User: The target is SecB, a protein-export chaperone from Gammaproteobacteria, and the binder is a nanobody.

Target sequence: MNLQLRTTFVDSLNISKLDSLIEPRDGFDLNFGCAFSEQSNDSFQVFFNLNIEICAADSAIHEPTHTLELKYTAIFDLDDEMTEEFRSGLFPKVNAPAIAYPFMRTFLSNTLLNAGFEPIMLPSVNFQAIANENLKANK

Starting nanobody: QLQLVESGGGLVQAGGSMRLSCAASRNLDDFIMGWHRQAPGKQRELVAKIGLFYTQYADSVKGRFTISRDNTKNTVYLQMNSLKVEDTAVYYCAARYAFNSETYWGQGTQVTVSS

Predicted complex (target, then binder):
């Protein structure tokens, strides 16, 4: 079974000025997953929900000045109809996010530069390792 | 899982210095690390945070405290200078894996600043 990325789009993008203190989950938080429609058996979605601290490009100190929230979606097409085994497996949880992530990463960096912030290149991600960690988290 | 063990706390005179350490059971490359403190009768508050891109301090400690990490030792430090009585608290190390994860906490280390 072969995946093809059809398209990506932004569900929402919010940039807000920081308060003086930040909640403990601040700095960088990337949540992702997949979504399936009962109306389509040969396509599905991957979503990324990113919360990140960002720094205005003209800041005199290298400290965060704003937060950015990005909800980013990738649509995937398959060459066969999905089985229930496929939907619950690791292919949409690992392979699809790995294909889509570089697009979101590049979008973020370009957007920050164009919006007057220090560009950030998000780190490389091992989606298999994250999937393994989540299975160990007693879910 | 990640285990965090703080050390270096104790009794110190006002104006003195102290260095806290937080040893982690695994590599910290993709973790946001922080120090929090809880004074008697107060809510836990952020003291310092070292993330993937930026470092941040609470206003009350800025210029006096420095957070740093040594990834080769899986350790995060808090250097506390010019200590004040109001810095008396239990200090907790916190770590959050950057992806689909929750915050891990150490058990804390007591810092007592005497006048």
């Amino acid at each position: 079974m072969n995946l093809q990325l059809r398209t990506t789009f932004v569900d929402s993008l919010n940039i807000s000025k920081l308060d003086s203190l930040i909640e403990p989950r601040d700095g960088f938080d990337l949540n992702f997953g997949c979504a399936f429609s009962e109306q389509s058996n040969d396509s599905f979605q991957v979503f990324f929900n990113l919360n990140i601290e960002i720094c205005a490009a003209d800041s005199a100190i290298h400290e965060p000045t704003h937060t950015l929230e990005l909800k980013y979606t990738a649509i995937f097409d398959l060459d066969d109809e999905m089985t229930e085994e496929f939907r619950s497996g690791l292919f949409p949880k690992v392979n699809a996010p790995a294909i889509a992530y570089p697009f979101m990463r590049t979008f973020l960096s370009n957007t920050l530069l164009n919006a007057g912030f220090e560009p950030i290149m998000l780190p490389s991600v091992n989606f298999q390792a994250i999937a393994n960690e989540n299975l160990k988290a007693n879910k | 899982q990640l285990q965090l063990v703080e050390s270096g706390g104790g009794l110190v005179q006002a104006g003195g210095s102290m260095r806290l350490s937080c040893a982690a059971s695994r590599n910290l490359d993709d973790f946001i690390m922080g120090w929090h403190r809880q004074a008697p009768g107060k809510q836990r508050e952020l003291v310092a945070k070292i993330g993937l891109f930026y470092t941040q301090y609470a206003d009350s400690v800025k210029g006096r405290f420095t957070i740093s990490r040594d990834n080769t030792k899986n350790t995060v430090y808090l250097q506390m200078n010019s200590l004040k009585v109001e810095d008396t608290a239990v200090y907790y190390c916190a770590a959050r894996y950057a992806f689909n994860s929750e915050t891990y906490w150490g058990q804390g280390t007591q810092v007592t600043v005497s006048s």

What is the site like?

Model: It spans strands, loops and part of a helix, mixing hydrophobic and acidic side chains. Every structure and effect described here is computed rather than measured. Numbering runs sequentially along each chain, with no antibody scheme.

User: Is this binder improved by Q56Y?

Model: It appears not; predicted binding is about the same. In the binder's CDR2, Gln56 only grazes target Glu53. Tyrosine rests against target Pro24, while binder Tyr54 loses contact with target His62. The start remains the running best.

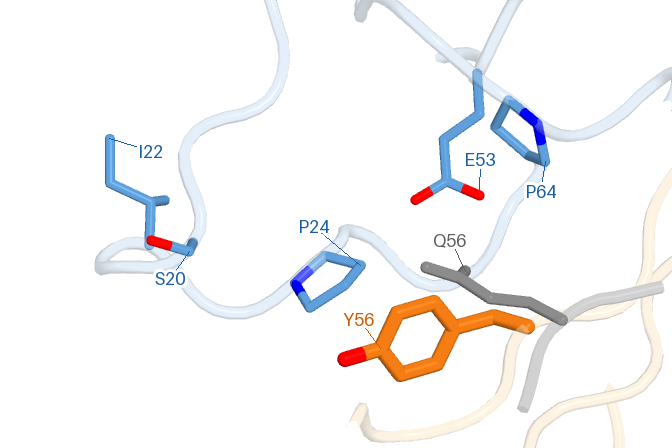
Q56Y, with the old side chain gray, the new one orange, and target residues including Pro24 and Glu53 blue. Only one of the repeated predictions is pictured each time, with dashes for its possible hydrogen bonds; only those that persist from model to model count as bonds in the text.

User: Does Q56Y with R96F raise, lower or preserve binding?

Model: It lowers predicted binding sharply. In CDR3, binder Arg96 forms a salt bridge with target Asp29 and a hydrogen bond to the target's Phe28 backbone. A phenylalanine side chain can do neither, which may explain the loss, since Q56Y alone changes little. The variant cannot be placed reliably.

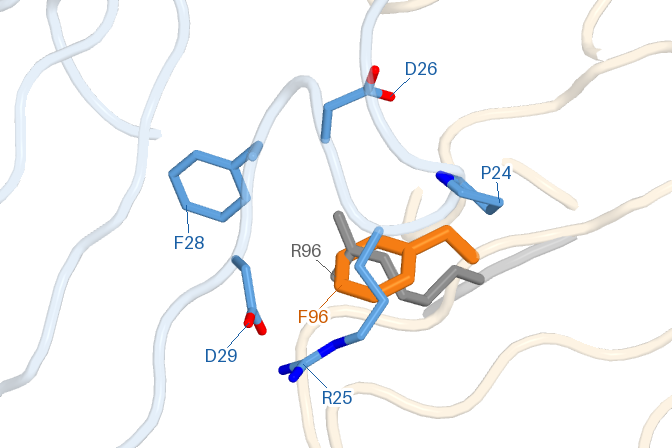
R96F laid onto the earlier design's pose, near target Asp26, Phe28 and Asp29.

User: How would you describe the impact of Y54S with A98I?

Model: Strongly negative, the model predicts. Binder Tyr54 lies against target Glu53, Ile54, Cys55, His62 and Pro64 and hydrogen-bonds to Glu118. Binder Ala98 touches target Phe28 and pairs backbones with Leu30. The new contacts are uncertain, and this variant cannot separate the replacements.

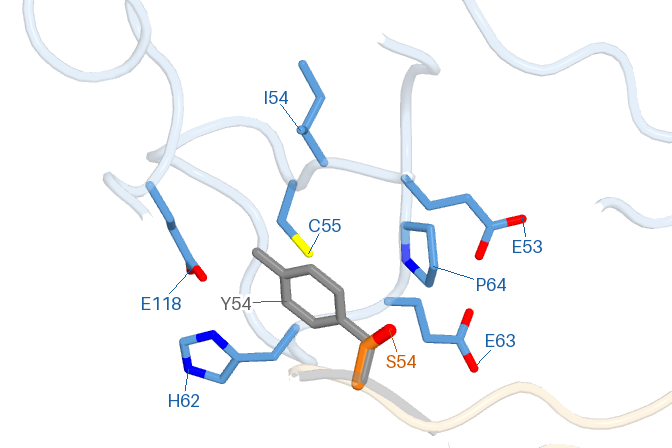
Y54S beside target Ile54, Cys55, His62 and Pro64.

User: Rate Y97K with A98V as a modification.

Model: Harmful, by prediction. In CDR3, binder Tyr97 leans on target Ile130, and Ala98 on target Phe28. Lysine trades a ring for a charge, and valine adds branching beside a backbone hydrogen bond. Either could matter, but no dependable structure emerges.

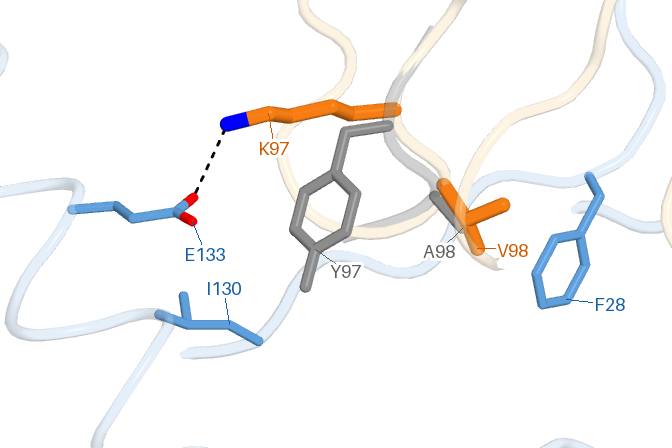
A98V and Y97K with target Phe28, Ile130 and Glu133.

User: What's the likely effect of Y54S alone?

Model: Likely a loss in predicted binding. The variant's placement is unresolved, but serine is presumably too small to cover the target surface around Cys55 and Pro64 as the tyrosine ring does.

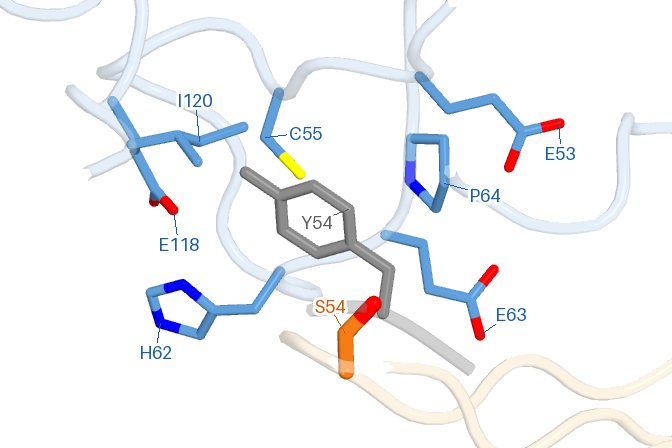
Y54S near target Cys55, Pro64 and Glu118.

User: Is the binder improved by A98I alone?

Model: It appears not; the prediction hardly moves. Isoleucine keeps alanine's contact with target Phe28 and its backbone bond to Leu30, though binder Tyr54, Tyr97 and Phe99 each lose some packing. The contacts don't explain why it deepens the loss when paired with Y54S.

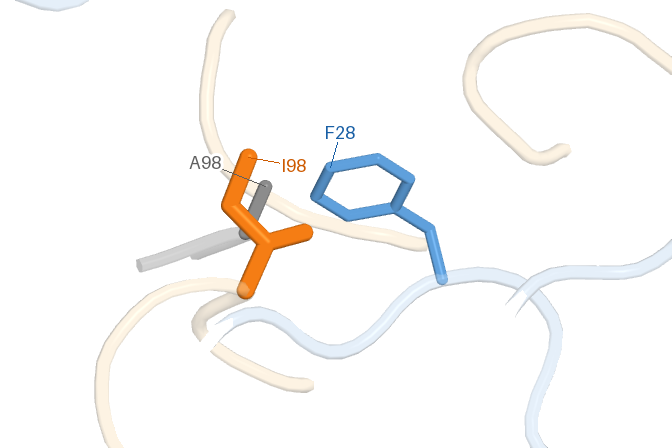
A98I beside target Phe28.

User: Does F53R raise, lower or preserve binding?

Model: It is predicted to lower it. In CDR2, binder Phe53 nestles among target Phe28, Ile52, Ile120 and Leu122. Arginine's position is uncertain, but its charge probably suits this hydrophobic patch poorly.

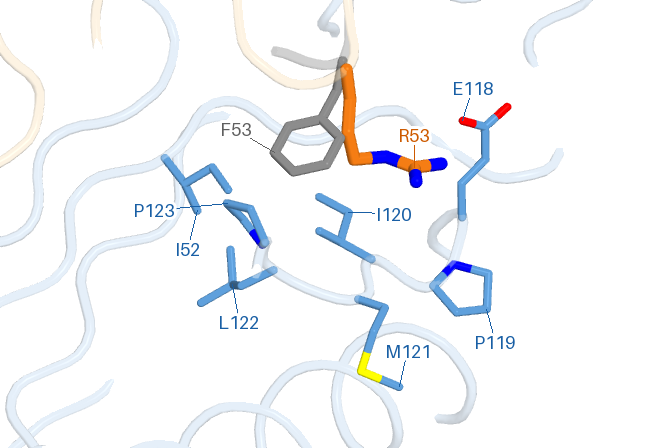
F53R among target Ile52, Ile120 and Leu122.

User: How would you describe the impact of Y54F with F99T?

Model: Very negative, in the prediction. Binder position 54 loses the hydroxyl that can bond to target Glu118. In CDR3, small, polar threonine replaces a ring touching target Phe28, Leu30, Val125 and Ile130. Lost hydrophobic packing is a plausible cause, but neither replacement is isolated and the modelled arrangement is unreliable.

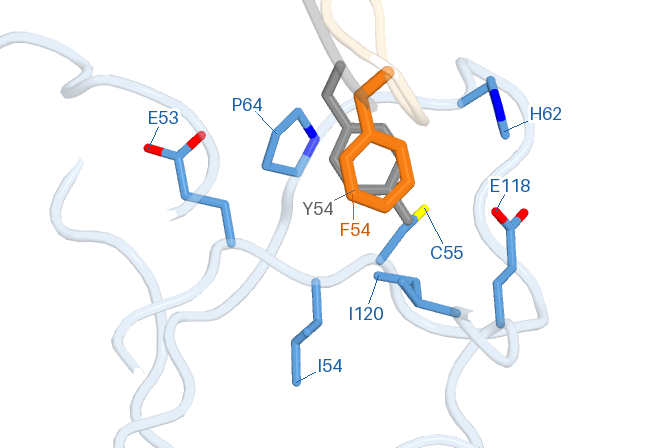
Y54F with target Cys55, Pro64 and Glu118.

User: How do you rate D30Y?

Model: Beneficial, the model suggests. In CDR1, binder Asp30 has no stable partner, whereas tyrosine lies against target Pro123 and Val125 and hydrogen-bonds to the Ser124 backbone. Covering this largely nonpolar loop probably supplies the gain. Meanwhile, binder Tyr97 trades target Ile130 for a hydrogen bond to Glu133, and binder Tyr54 leaves target His62. This variant becomes the running best.

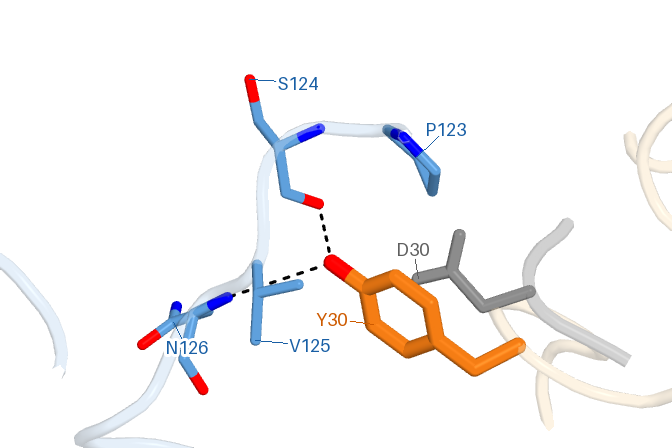
D30Y beside target Pro123, Ser124 and Val125.

User: What's the likely effect of adding I32K and K49N?

Model: No real change is predicted. In CDR1, binder Ile32 touches target Asp26 and Phe28, and lysine keeps only Asp26. In CDR2, asparagine gives up the salt bridge from binder Lys49 to target Glu53. Those contacts seem dispensable, at least in this pairing, which is not carried forward.

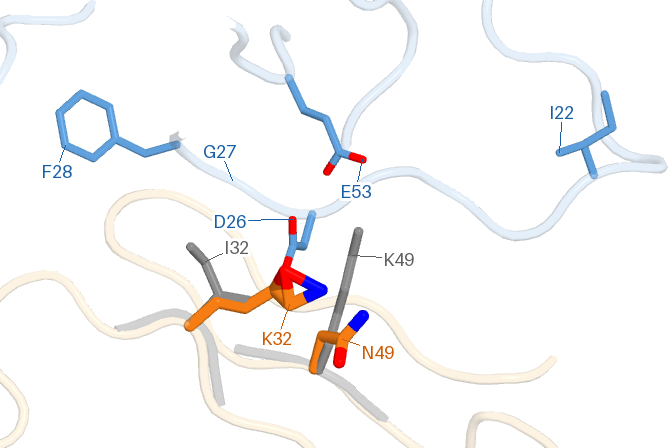
I32K and K49N with target Asp26, Phe28 and Glu53.

User: Is the running best improved by Q56L with S101R?

Model: It appears not; computed binding stays about level. Binder Leu56 settles against target Glu63 and Pro64, where glutamine made only glancing contact. In CDR3, Arg101 forms a salt bridge with target Asp29, where serine had no steady partner. The added contacts bring no evident gain, and neither replacement is kept.

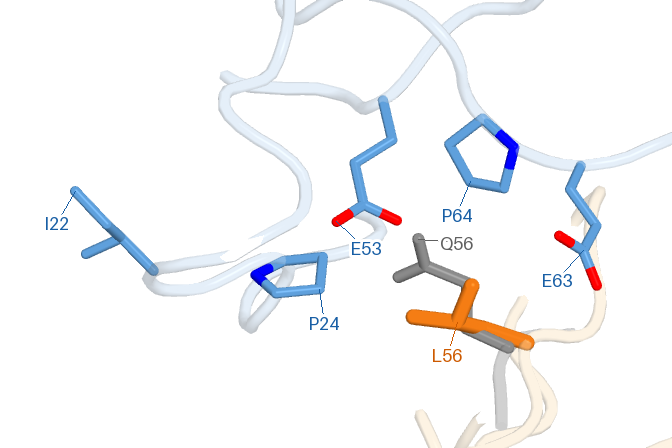
Q56L near target Glu53, Glu63 and Pro64.

User: Does Y30T with Y54L raise, lower or preserve binding?

Model: It lowers modelled binding greatly. The binder loses the ring on target Pro123 and Val125, along with the ring on target Ile54, Cys55 and Pro64. The smaller side chains may fill these surfaces poorly, though there is no trustworthy structure to show it or to divide the blame.

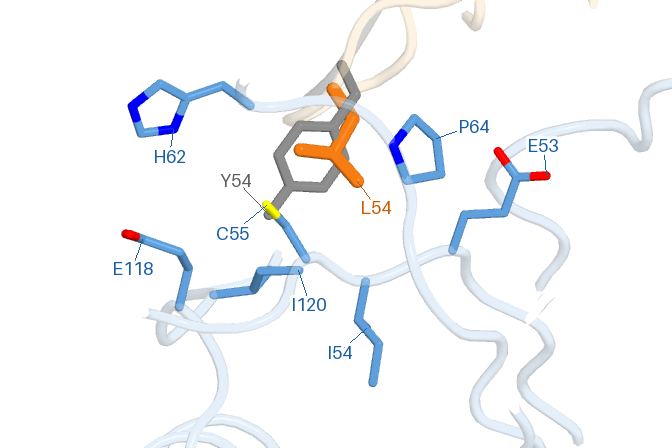
Y54L beside target Ile54, Cys55 and Pro64.

User: How would you describe the impact of L52F with A98I?

Model: Positive, according to the prediction. In CDR2, binder Phe52 keeps leucine's contact with target Phe28 and also reaches Pro123, while binder Ile98 retains alanine's contacts. Elsewhere, binder Tyr30 releases target Pro123, and binder Tyr54 regains target His62 and hydrogen-bonds to the Cys55 backbone instead of Glu118. The earlier neutral result for A98I points toward the new ring, but L52F is never assessed alone. Both replacements join D30Y in the running best.

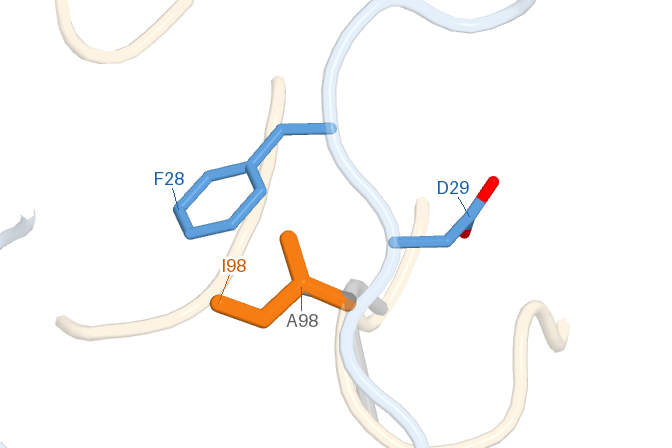
A98I with target Phe28 and Asp29.

User: Rate Y54I on that background.

Model: Harmful, as modelled. Isoleucine touches target Glu53, Cys55 and Pro64, but lacks tyrosine's contacts with target Ile54 and His62 and its hydrogen bond to the Cys55 backbone. Hydrophobicity alone seems insufficient here, so tyrosine stays.

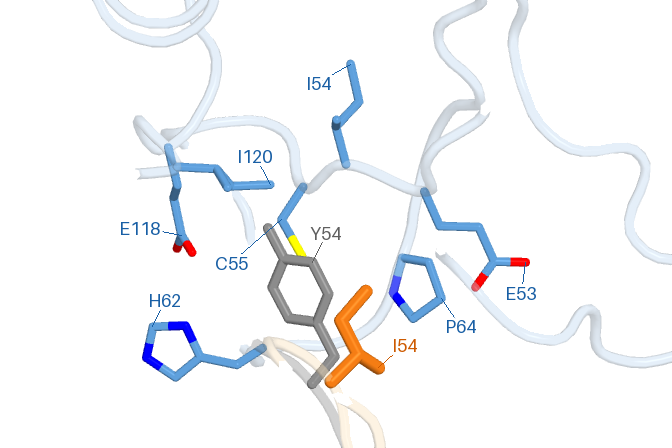
Y54I among target Glu53, Cys55, His62 and Pro64.

User: What's the likely effect of Y97S?

Model: Likely no real change in predicted binding. In the running best, Tyr97 only brushes target Asp29 and Ile130, and serine still brushes Asp29. The ring apparently contributes little here. Binder Lys49 also loses its bonds to target Asp26 and Glu53, while binder Tyr54 picks up contact with that glutamate. The running best is unchanged.

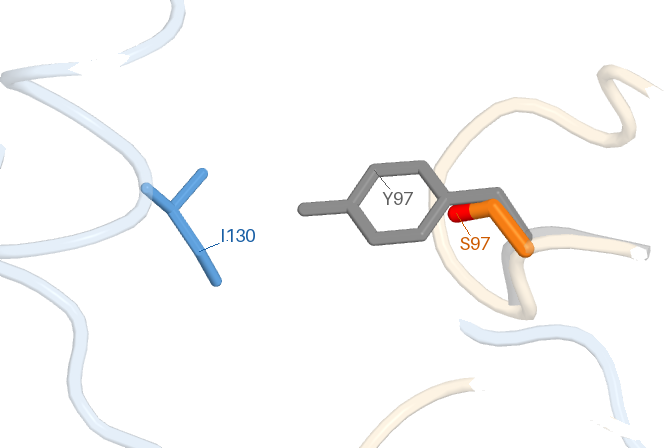
Y97S near target Ile130.

User: Is the binder improved by Q56Y with R96K?

Model: It appears so, in the prediction. Binder Arg96 forms salt bridges with target Asp26 and Asp29. Lysine keeps the Asp29 bridge and hydrogen-bonds to the Asp26 backbone, preserving a positive charge beside this acidic stretch. Binder Gln56 skims target Pro24, while Tyr56 has no lasting contact. Binder Tyr54 gains packing against target Glu53 and Glu63, which lose their salt bridges to binder Lys49 and Lys62. Lysine may fit better, but its effect is not isolated. Both replacements enter the running best.

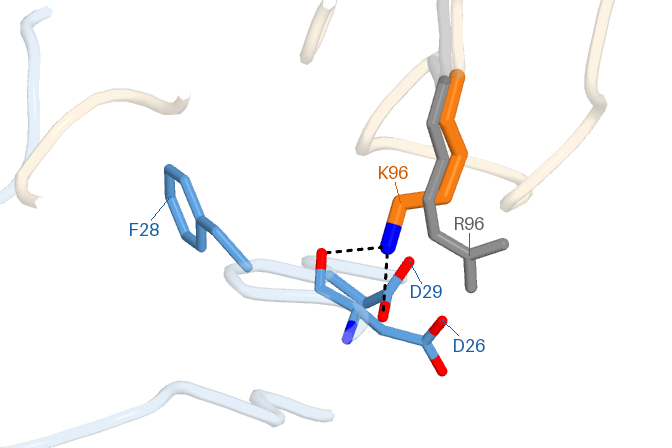
R96K beside target Asp26, Phe28 and Asp29.

User: Does Y30F with Y54S raise, lower or preserve binding?

Model: It is expected to lower it substantially. Binder Phe30 lies along target Pro123, Ser124 and Val125 but lacks tyrosine's hydrogen bond to the Asn126 backbone. Binder Ser54 retains only target Pro64 from tyrosine's broad footprint. That fits the earlier loss with Y54S alone, although Y30F may contribute. Neither is kept.

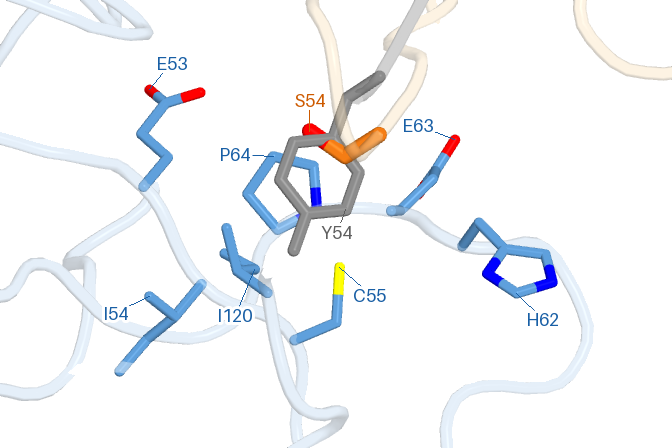
Y54S with target Glu53, Cys55, Glu63 and Pro64.

User: How would you describe the impact of I32R with Y54S?

Model: Heavily negative, by prediction. Binder Arg32 exchanges isoleucine's contact with target Phe28 for a hydrogen bond to the Asp26 backbone and a salt bridge with Asp29. Binder Ser54 holds no steady contact, and binder Phe53 and Ser101 lose hydrogen bonds to target His62 and Asp29, respectively. The new polar contacts apparently cannot offset the missing tyrosine, and arginine may carry its own cost.

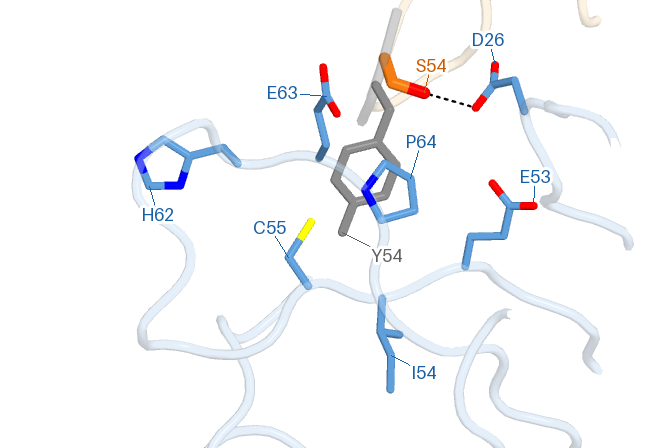
Y54S near target Glu53, Cys55, His62 and Pro64.

User: Which variant ranks best overall?

Model: The one carrying D30Y, L52F, Q56Y, R96K and A98I. It is predicted to bind far better than the start, with a confidently modelled interface.

Its sequence: QLQLVESGGGLVQAGGSMRLSCAASRNLDYFIMGWHRQAPGKQRELVAKIGFFYTYYADSVKGRFTISRDNTKNTVYLQMNSLKVEDTAVYYCAAKYIFNSETYWGQGTQVTVSS

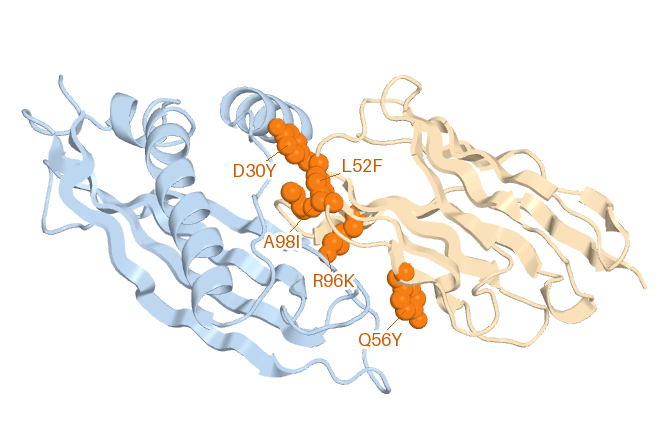
The whole final complex, with the target pale blue, the binder pale orange and side chains that differ from the start as orange spheres.

User: What does this target want from a binder?

Model: The predictions favor aromatic side chains over its hydrophobic surfaces. Binder Tyr54 has the most support, covering the target around Cys55 and Pro64. Binder Phe53 fills the patch of target Phe28, Ile52, Ile120 and Leu122, and binder Tyr30 adds packing at target Val125 and a hydrogen bond to the neighboring backbone. Binder Phe52, against target Phe28 and Pro123, and binder Phe99, against target Leu30, Phe32, Val125 and Ile130, fit the pattern, though their evidence comes from paired replacements.

In CDR3, the favored designs hold a positive charge at position 96 near target Asp26 and Asp29, with lysine in the best. They also keep the backbone bond from position 98 to target Leu30, which alanine and isoleucine both allow. Binder position 56 tolerates several side chains, and position 97 accepts serine.

The predictions argue against serine or aliphatic residues at binder position 54, arginine at 53 and, less directly, losing the charge at 96 or the ring at 99. They give no reason to trade aromatic packing for extra salt bridges.